# Designing a nanobody against a tail assembly chaperone

A tryptophan displays its broad indole ring on a helical face of our target, a tail assembly chaperone. The binder is a 121-residue nanobody. All structures and binding effects described here come from modelling, and none is an experimental finding.

Target sequence: MNQREQSWALITLYKRLYKKRYGIDSTMNSYSAQWNFQAILKLKDLSYQQLRDVIEYYFTCDANGHSIDTFFNKYMELNRMRLDLIRDAEKRKQIMAETAERVRRMEERANNSGEAN

Starting nanobody: QVQLVESGGGLVQAGGSLRLSCAASGFTVSKANMYWYRQAPGKEREWVAAITRVGESIRYADSVKGRFTISRDNAKNTVYLQMNSLKPEDTAVYYCNVDILGDSGEIEDYWGQGTQVTVSA

In silico complex, binder last:
């Protein structure tokens, strides 16, 4: 997909999520939105896939009305917040895995001691 | 007619400064997305800086952050690129670029002629 096609696909995604969230159609100007998405892609601020991910993330936030104008003002901040959330989740998984491995070694030591008995 | 005219290029020693200008006509710079690009010999044209209608509005390529500053003067309908702490790798032809939302919803893309910047070691 070229950038024009990518921009319209992003608009379709936003409109679908908006309707899912609020039950009504967004009143956004699609031509203006398409222009703005193409600007983001031209700048390589975010990739097409990152923009999809950030739009989805946006609708998980407690945003006031989830307007497209707010998205175009804050998409880099939204992406930073999304990436921070992913990083924090990975750290928690790492801590839980390290804890589980320490418990496994303790259980192995206990089994070896019981076996000696 | 949309026109972009760059000026302010030249030869400068490493560590020096230049200010590029992009004088615009046929549209209002405050209502458009304005960009600086550069192209070094044998390389692809690369984005340098933008002043746009989206996000934080002003953006820079990582290679120029902290050294270059984009600005605009709405009264003169002109966009500037202040280039400080210049390095030999900044040597390139610098282009001003605009995109404009046309009446039919098409995005129209315009380029200036370019201005040469040469940074000697």
């Amino acid at each position: 997909m070229n950038q024009r096609e990518q921009s319209w696909a992003l608009i379709t995604l936003y409109k679908r999520l908006y309707k899912k969230r609020y039950g009504i159609d967004s009143t956004m100007n699609s031509y203006s939105a398409q222009w703005n998405f193409q600007a983001i892609l031209k700048l390589k601020d975010l990739s097409y896939q990152q923009l999809r991910d950030v739009i989805e993330y946006y609708f998980t936030c407690d945003a006031n009305g989830h307007s497209i104008d707010t998205f175009f003002n804050k998409y880099m901040e939204l992406n930073r917040m999304r990436l921070d959330l992913i990083r924090d989740a990975e750290k928690r998984k790492q801590i839980m895995a390290e804890t589980a491995e320490r418990v496994r070694r303790m259980e192995e030591r206990a089994n070896n001691s019981g076996e000696a008995n | 007619q949309v026109q972009l005219v760059e000026s302010g290029g030249g030869l400068v020693q490493a560590g020096g400064s230049l200010r590029l200008s992009c004088a615009a006509s046929g549209f209002t710079v405050s209502k458009a997305n304005m960009y600086w690009y550069r192209q070094a010999p044998g390389k692809e044209r690369e984005w340098v800086a933008a002043i746009t209608r989206v996000g934080e509005s002003i953006r820079y390529a990582d290679s120029v952050k902290g050294r270059f500053t984009i600005s605009r003067d709405n009264a003169k309908n002109t966009v500037y690129l202040q280039m400080n702490s210049l390095k030999p790798e900044d040597t390139a032809v610098y282009y001003c670029n605009v995109d404009i939302l046309g009446d039919s919803g098409e995005i129209e893309d315009y380029w200036g002629q370019g201005t040469q910047v040469t940074v000697s070691a």

Numbering runs sequentially along each chain, without an antibody scheme, and edits always refer to the binder.

Initially, binder R53, L101 and I107 surround that tryptophan, target W35. Binder N97, D99 and D109 engage target K42, while binder Y35, W47 and A50 cover target L43. Each design is compared with the reference, the best design so far.

## Design 1: N33G, R53E

Together, N33G and R53E are predicted to be very damaging. In CDR1, N33 only grazes target W35 and A39, whereas R53 in CDR2 lies against W35 and hydrogen-bonds to target N36. The variant cannot be placed reliably. Charge reversal may spoil the fit beside the indole, but the glycine could also contribute.

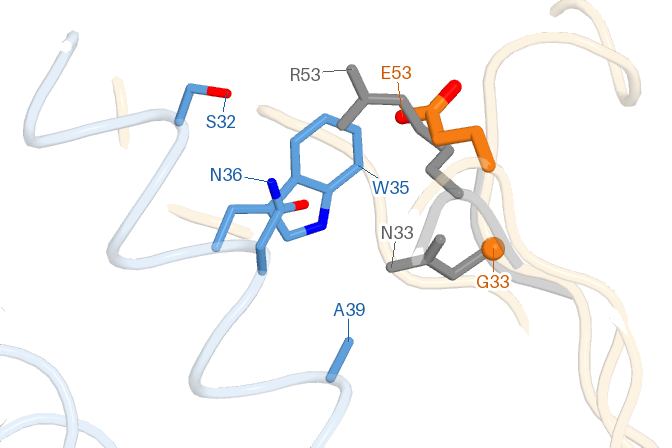
R53E and N33G, overlaid on the earlier pose near target W35, N36 and A39, with old side chains gray, new ones orange and target residues blue. Dashes in these pictures mark polar contacts in a single prediction; a bond that most other predictions lack is treated as absent in the text.

## Design 2: R53I

With R53I alone, the nanobody is predicted to bind much worse. No dependable pose emerges. Isoleucine lacks both the reach and the guanidinium group that arginine brings to target W35 and N36, so hydrophobicity alone seems insufficient.

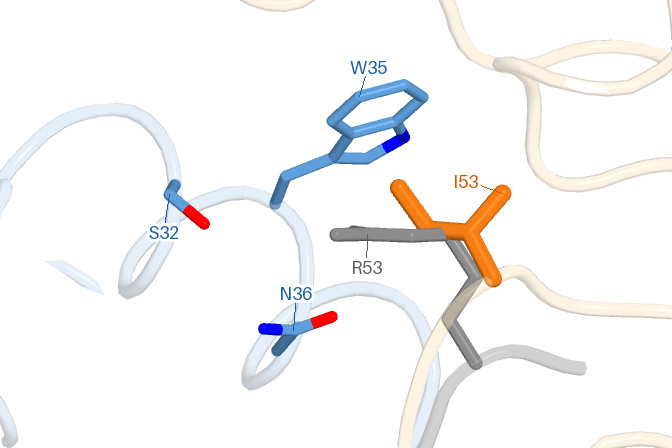
R53I beside target S32, W35 and N36.

## Design 3: R53D, N97L

The pair R53D and N97L is predicted to be damaging. The complex is uncertain. Aspartate is a short, acidic substitute beside target W35, and leucine cannot supply the hydrogen bond from N97 in CDR3 to target K42. Either could matter.

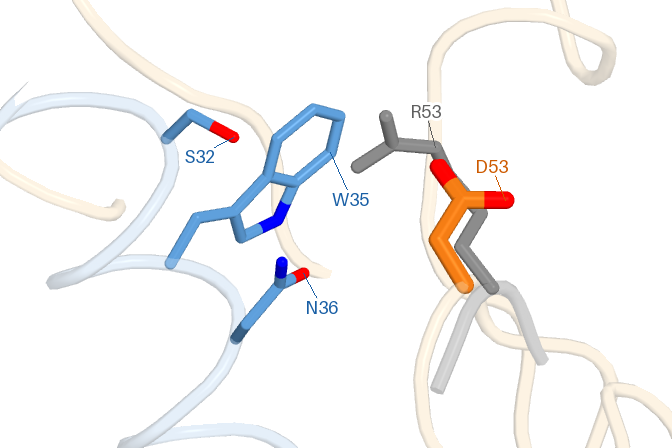
R53D beside target S32, W35 and N36.

## Design 4: Y35A, A50R, R59Y

Combining Y35A, A50R and R59Y gives far worse predicted binding. Alanine removes the ring against target K42 and L43, and arginine brings bulk and charge beside L43. In CDR2, R59 forms a salt bridge with target D45 and a hydrogen bond with target Y75; tyrosine cannot provide the charge. Without a trustworthy pose, these liabilities remain inseparable.

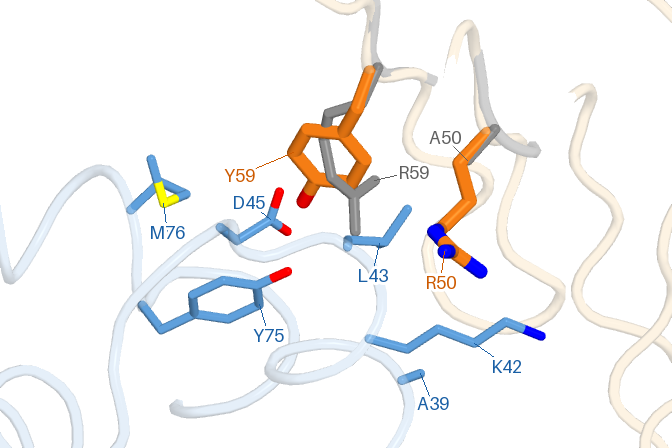
R59Y and A50R, overlaid on the earlier pose near target K42, L43, D45 and Y75.

## Design 5: T52V

T52V is predicted to be advantageous. In CDR2, threonine merely brushes target L43, but valine nestles against it, and binder N33 now rests on target W35. Exchanging a hydroxyl for a methyl preserves shape while probably suiting the nonpolar leucine better. This design becomes the reference.

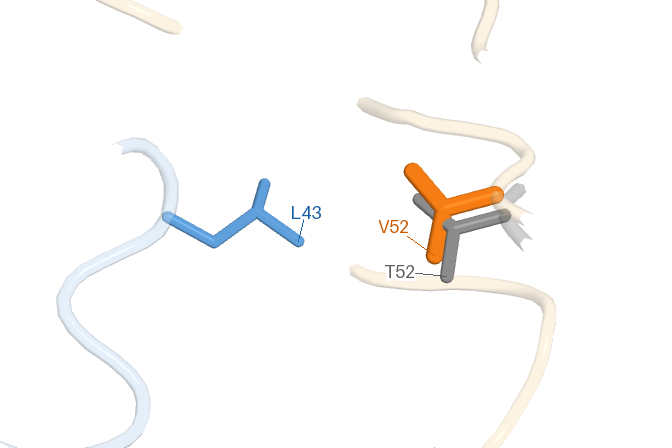
T52V next to target L43.

## Design 6: N97K, I100P

Predicted binding falls sharply with N97K and I100P. The binding mode is unresolved. Lysine replaces a hydrogen-bond partner of target K42 with a like charge, inviting repulsion. Proline may also distort CDR3, where I100 lightly touches target W35.

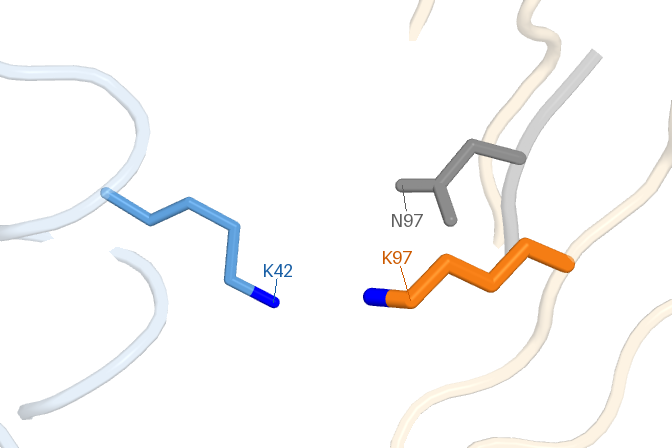
N97K next to target K42.

## Design 7: R59K, L101F, G105N

R59K, L101F and G105N together are predicted to be highly damaging. No reliable complex results. Lysine keeps the charge but may not span target L43, D45 and Y75 as arginine does. In CDR3, phenylalanine enlarges a residue already fitted against target Y31, S32 and W35, while asparagine adds bulk near target Q34. No single cause is isolated.

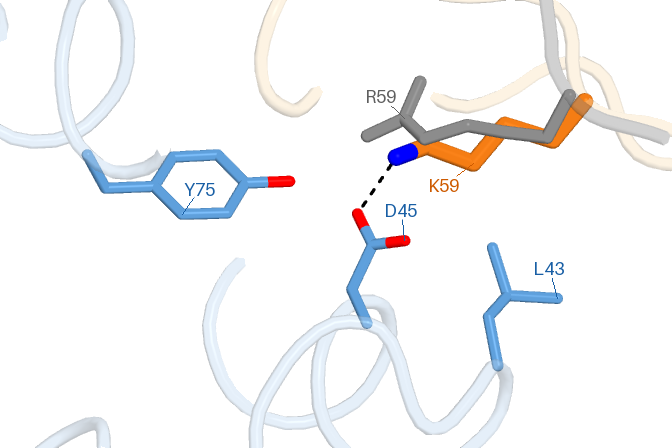
R59K among target L43, D45 and Y75.

## Design 8: A32K, S104Q

A design carrying A32K and S104Q is predicted to bind far worse. A32 in CDR1 and S104 in CDR3 only skim target W35 and Y31, respectively. Longer side chains might crowd these edges, but the variant's placement is too uncertain to tell.

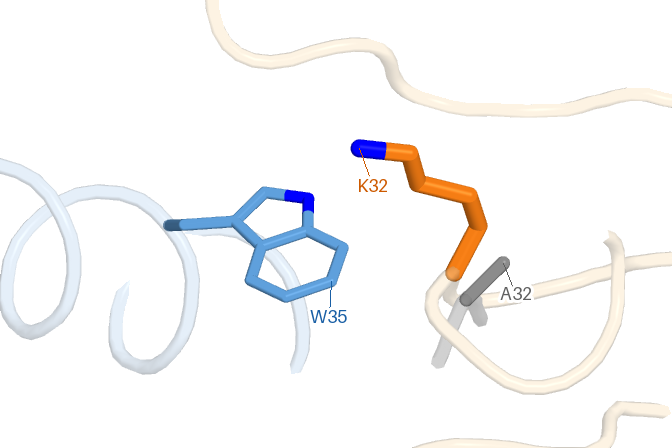
A32K near target W35.

## Design 9: V52L, I100F, L101I

The combination of V52L, I100F and L101I is predicted to be strongly damaging. L52 still meets target L43, now joined by binder A50, and F100 remains peripheral. I101 keeps target Y31 and W35 but loses S32. Meanwhile, binder V54 leaves target I40, and binder G55 loses its backbone hydrogen bond to target F72. The larger residue at 52 may displace CDR2, though it is not tested alone.

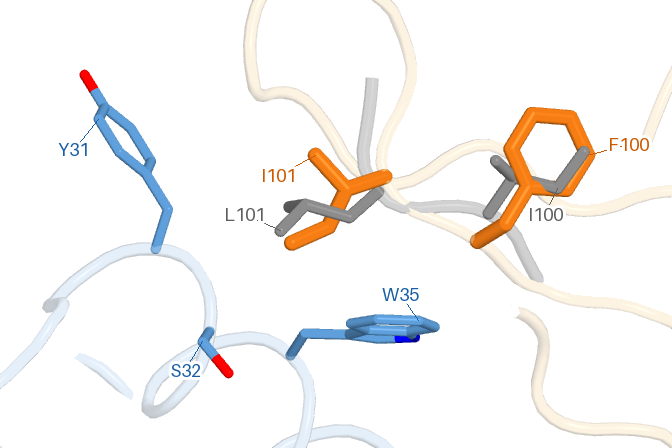
L101I and I100F near target Y31, S32 and W35.

## Design 10: Y35M

On its own, Y35M makes predicted binding much worse. Methionine still contacts target K42 and L43, although binder N33 loses its contact with target W35. A flexible chain plausibly supports this CDR1 patch less well than a flat ring.

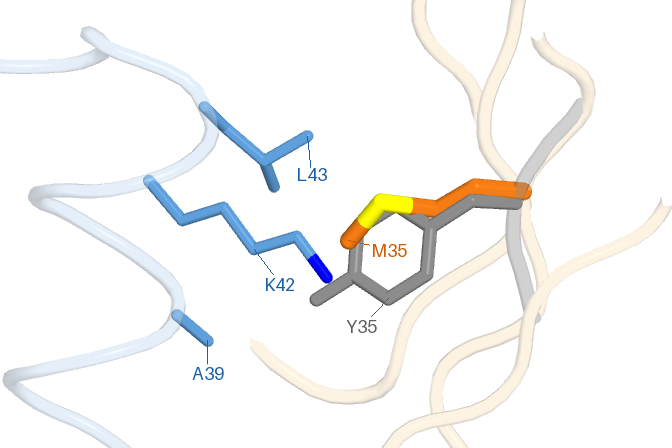
Y35M beside target A39, K42 and L43.

## Design 11: N33R, R53Y, I107E

N33R, R53Y and I107E are predicted to do considerable damage as a group. R33 gains contact with target A39 and hydrogen bonds to target N36 and the W35 backbone. However, Y53 makes no lasting contact, and E107 in CDR3 gives up target Q34 and W35 while hydrogen-bonding to Q38. The new polar bonds apparently cannot offset the lost packing around the indole.

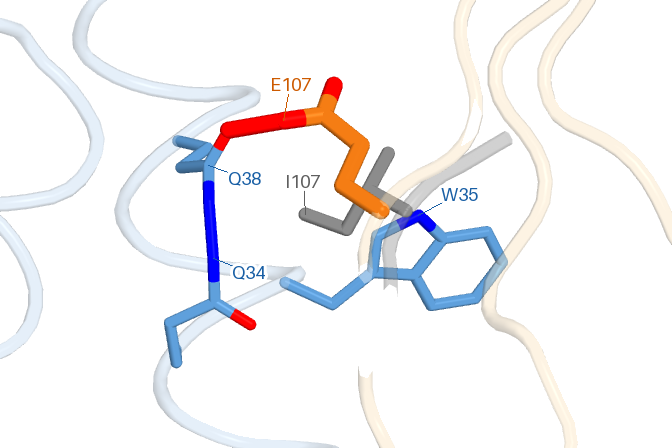
I107E beside target Q34, W35 and Q38.

## Design 12: A32G, E56P

With A32G and E56P, the nanobody is predicted to bind better. Position 32 still only grazes target W35, and position 56 in CDR2 has no persistent contact before or after. The contacts offer no explanation, though glycine and proline may alter loop shape. Both edits enter the reference.

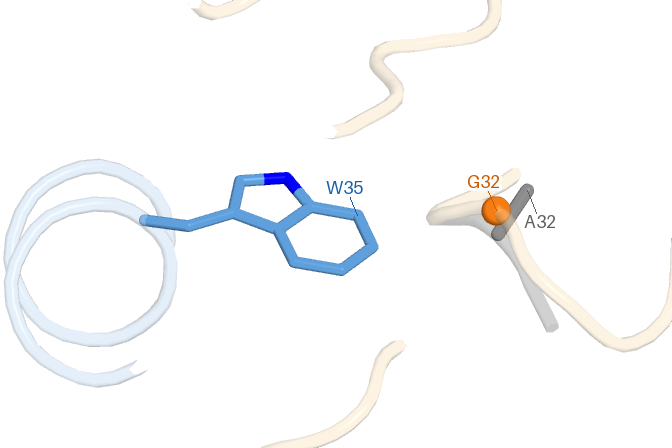
A32G near target W35.

## Design 13: R53L

R53L is predicted to be damaging. Like arginine, leucine lies against target W35. Binder L101 gains contact with target S32, but binder D99 loses the hydrogen bond to W35 present in the reference. Arginine may offer the indole a cation–π interaction that leucine cannot.

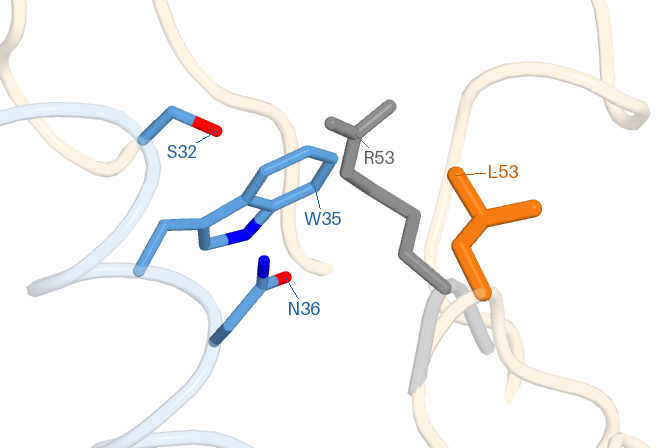
R53L beside target S32, W35 and N36.

## Design 14: V52F

The single edit V52F is predicted to weaken binding greatly. Valine's contact with target L43 gives way to an uncertain pose. Phenylalanine is probably too large for this space, consistent with the leucine-containing variant.

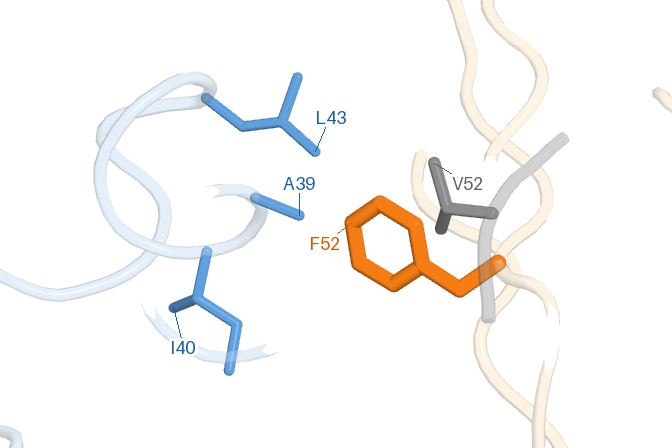
V52F near target A39, I40 and L43.

## Design 15: V54W, D99W, I107R

Introducing V54W, D99W and I107R is predicted to be severely damaging. No credible pose remains. Tryptophan may overfill the CDR2 site among target N36, I40, F72 and Y75. D99W removes the charge pairing with target K42, and I107R puts charge into the contact with target Q34, W35 and Q38. Any could contribute.

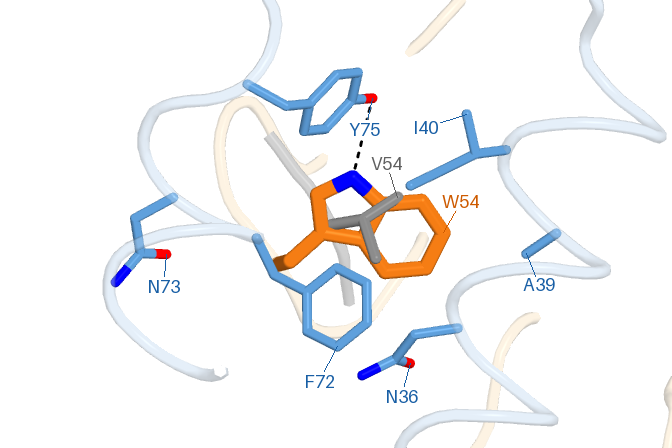
V54W among target N36, I40, F72 and Y75.

## Design 16: G105Q, I107L

The design with G105Q and I107L is predicted to bind much worse. Glutamine turns a glancing contact with target Y31 into a closer one, and leucine retains isoleucine's partners, target Q34, W35 and Q38. These contacts do not account for the decline.

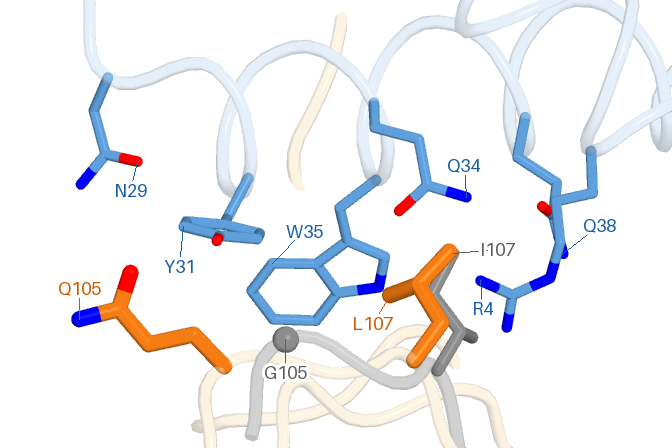
I107L and G105Q near target Y31, Q34, W35 and Q38.

## Design 17: Y35F, I100Q, G105Q

Y35F, I100Q and G105Q are jointly predicted to be advantageous. F35 keeps a ring against target K42 and L43, Q100 stays marginal to target W35, and Q105 leans on target Y31. Framework residue W47 gains a hydrogen bond to the target L43 backbone. No edit earns sole credit, but all enter the reference.

Binder N33 leaves target W35, as with Y35M, so that loss alone seems an unlikely explanation for methionine's result. Likewise, the presence of G105Q here points toward I107L, or the pairing, as the problem in design 16.

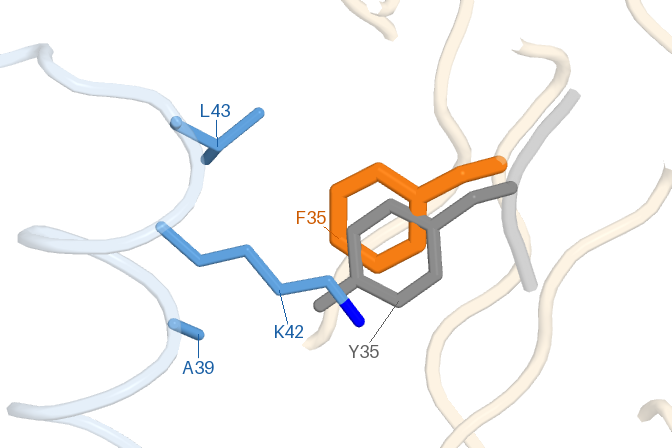
Y35F beside target A39, K42 and L43.

## The resulting nanobody

Design 17 is the best overall, carrying A32G, Y35F, T52V, E56P, I100Q and G105Q. It is predicted to bind far better than the starting nanobody, with a confidently modelled interface.

Final sequence: QVQLVESGGGLVQAGGSLRLSCAASGFTVSKGNMFWYRQAPGKEREWVAAIVRVGPSIRYADSVKGRFTISRDNAKNTVYLQMNSLKPEDTAVYYCNVDQLGDSQEIEDYWGQGTQVTVSA

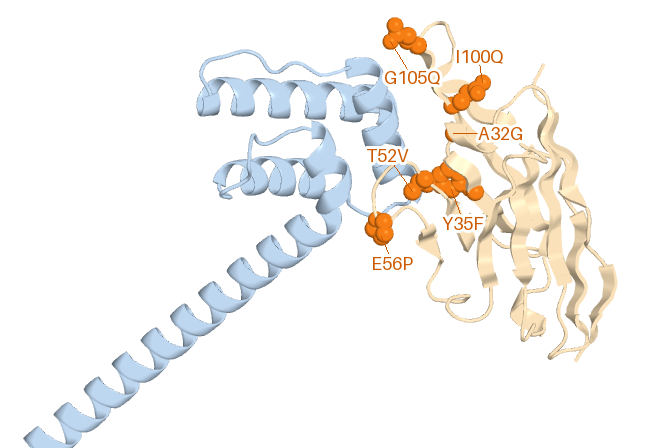
The final complex, with the target pale blue, the binder pale orange and side chains that differ from the start as orange spheres.

## What this target wants from a binder

Around target W35, the predictions favor arginine at binder position 53, with L101 and I107 supplying aliphatic packing. Every design replacing R53 is predicted to bind worse. Evidence for the other two comes only from combined edits.

Target K42 appears to want acidic and polar partners, supplied by binder D99, D109 and N97, with Y37 alongside. Near target L43, the predictions favor an aromatic ring at binder position 35 and a compact valine at 52, next to W47. Binder V54 fits among target N36, I40, F72 and Y75, G55 bonds to the F72 backbone, and R59 reaches target D45 and Y75.

The single edits argue against phenylalanine at binder position 52, methionine at 35 and aliphatic substitutes at 53. More tentatively, the predictions favor avoiding positive charge facing target K42, bulk at binder position 54 and charge at 107.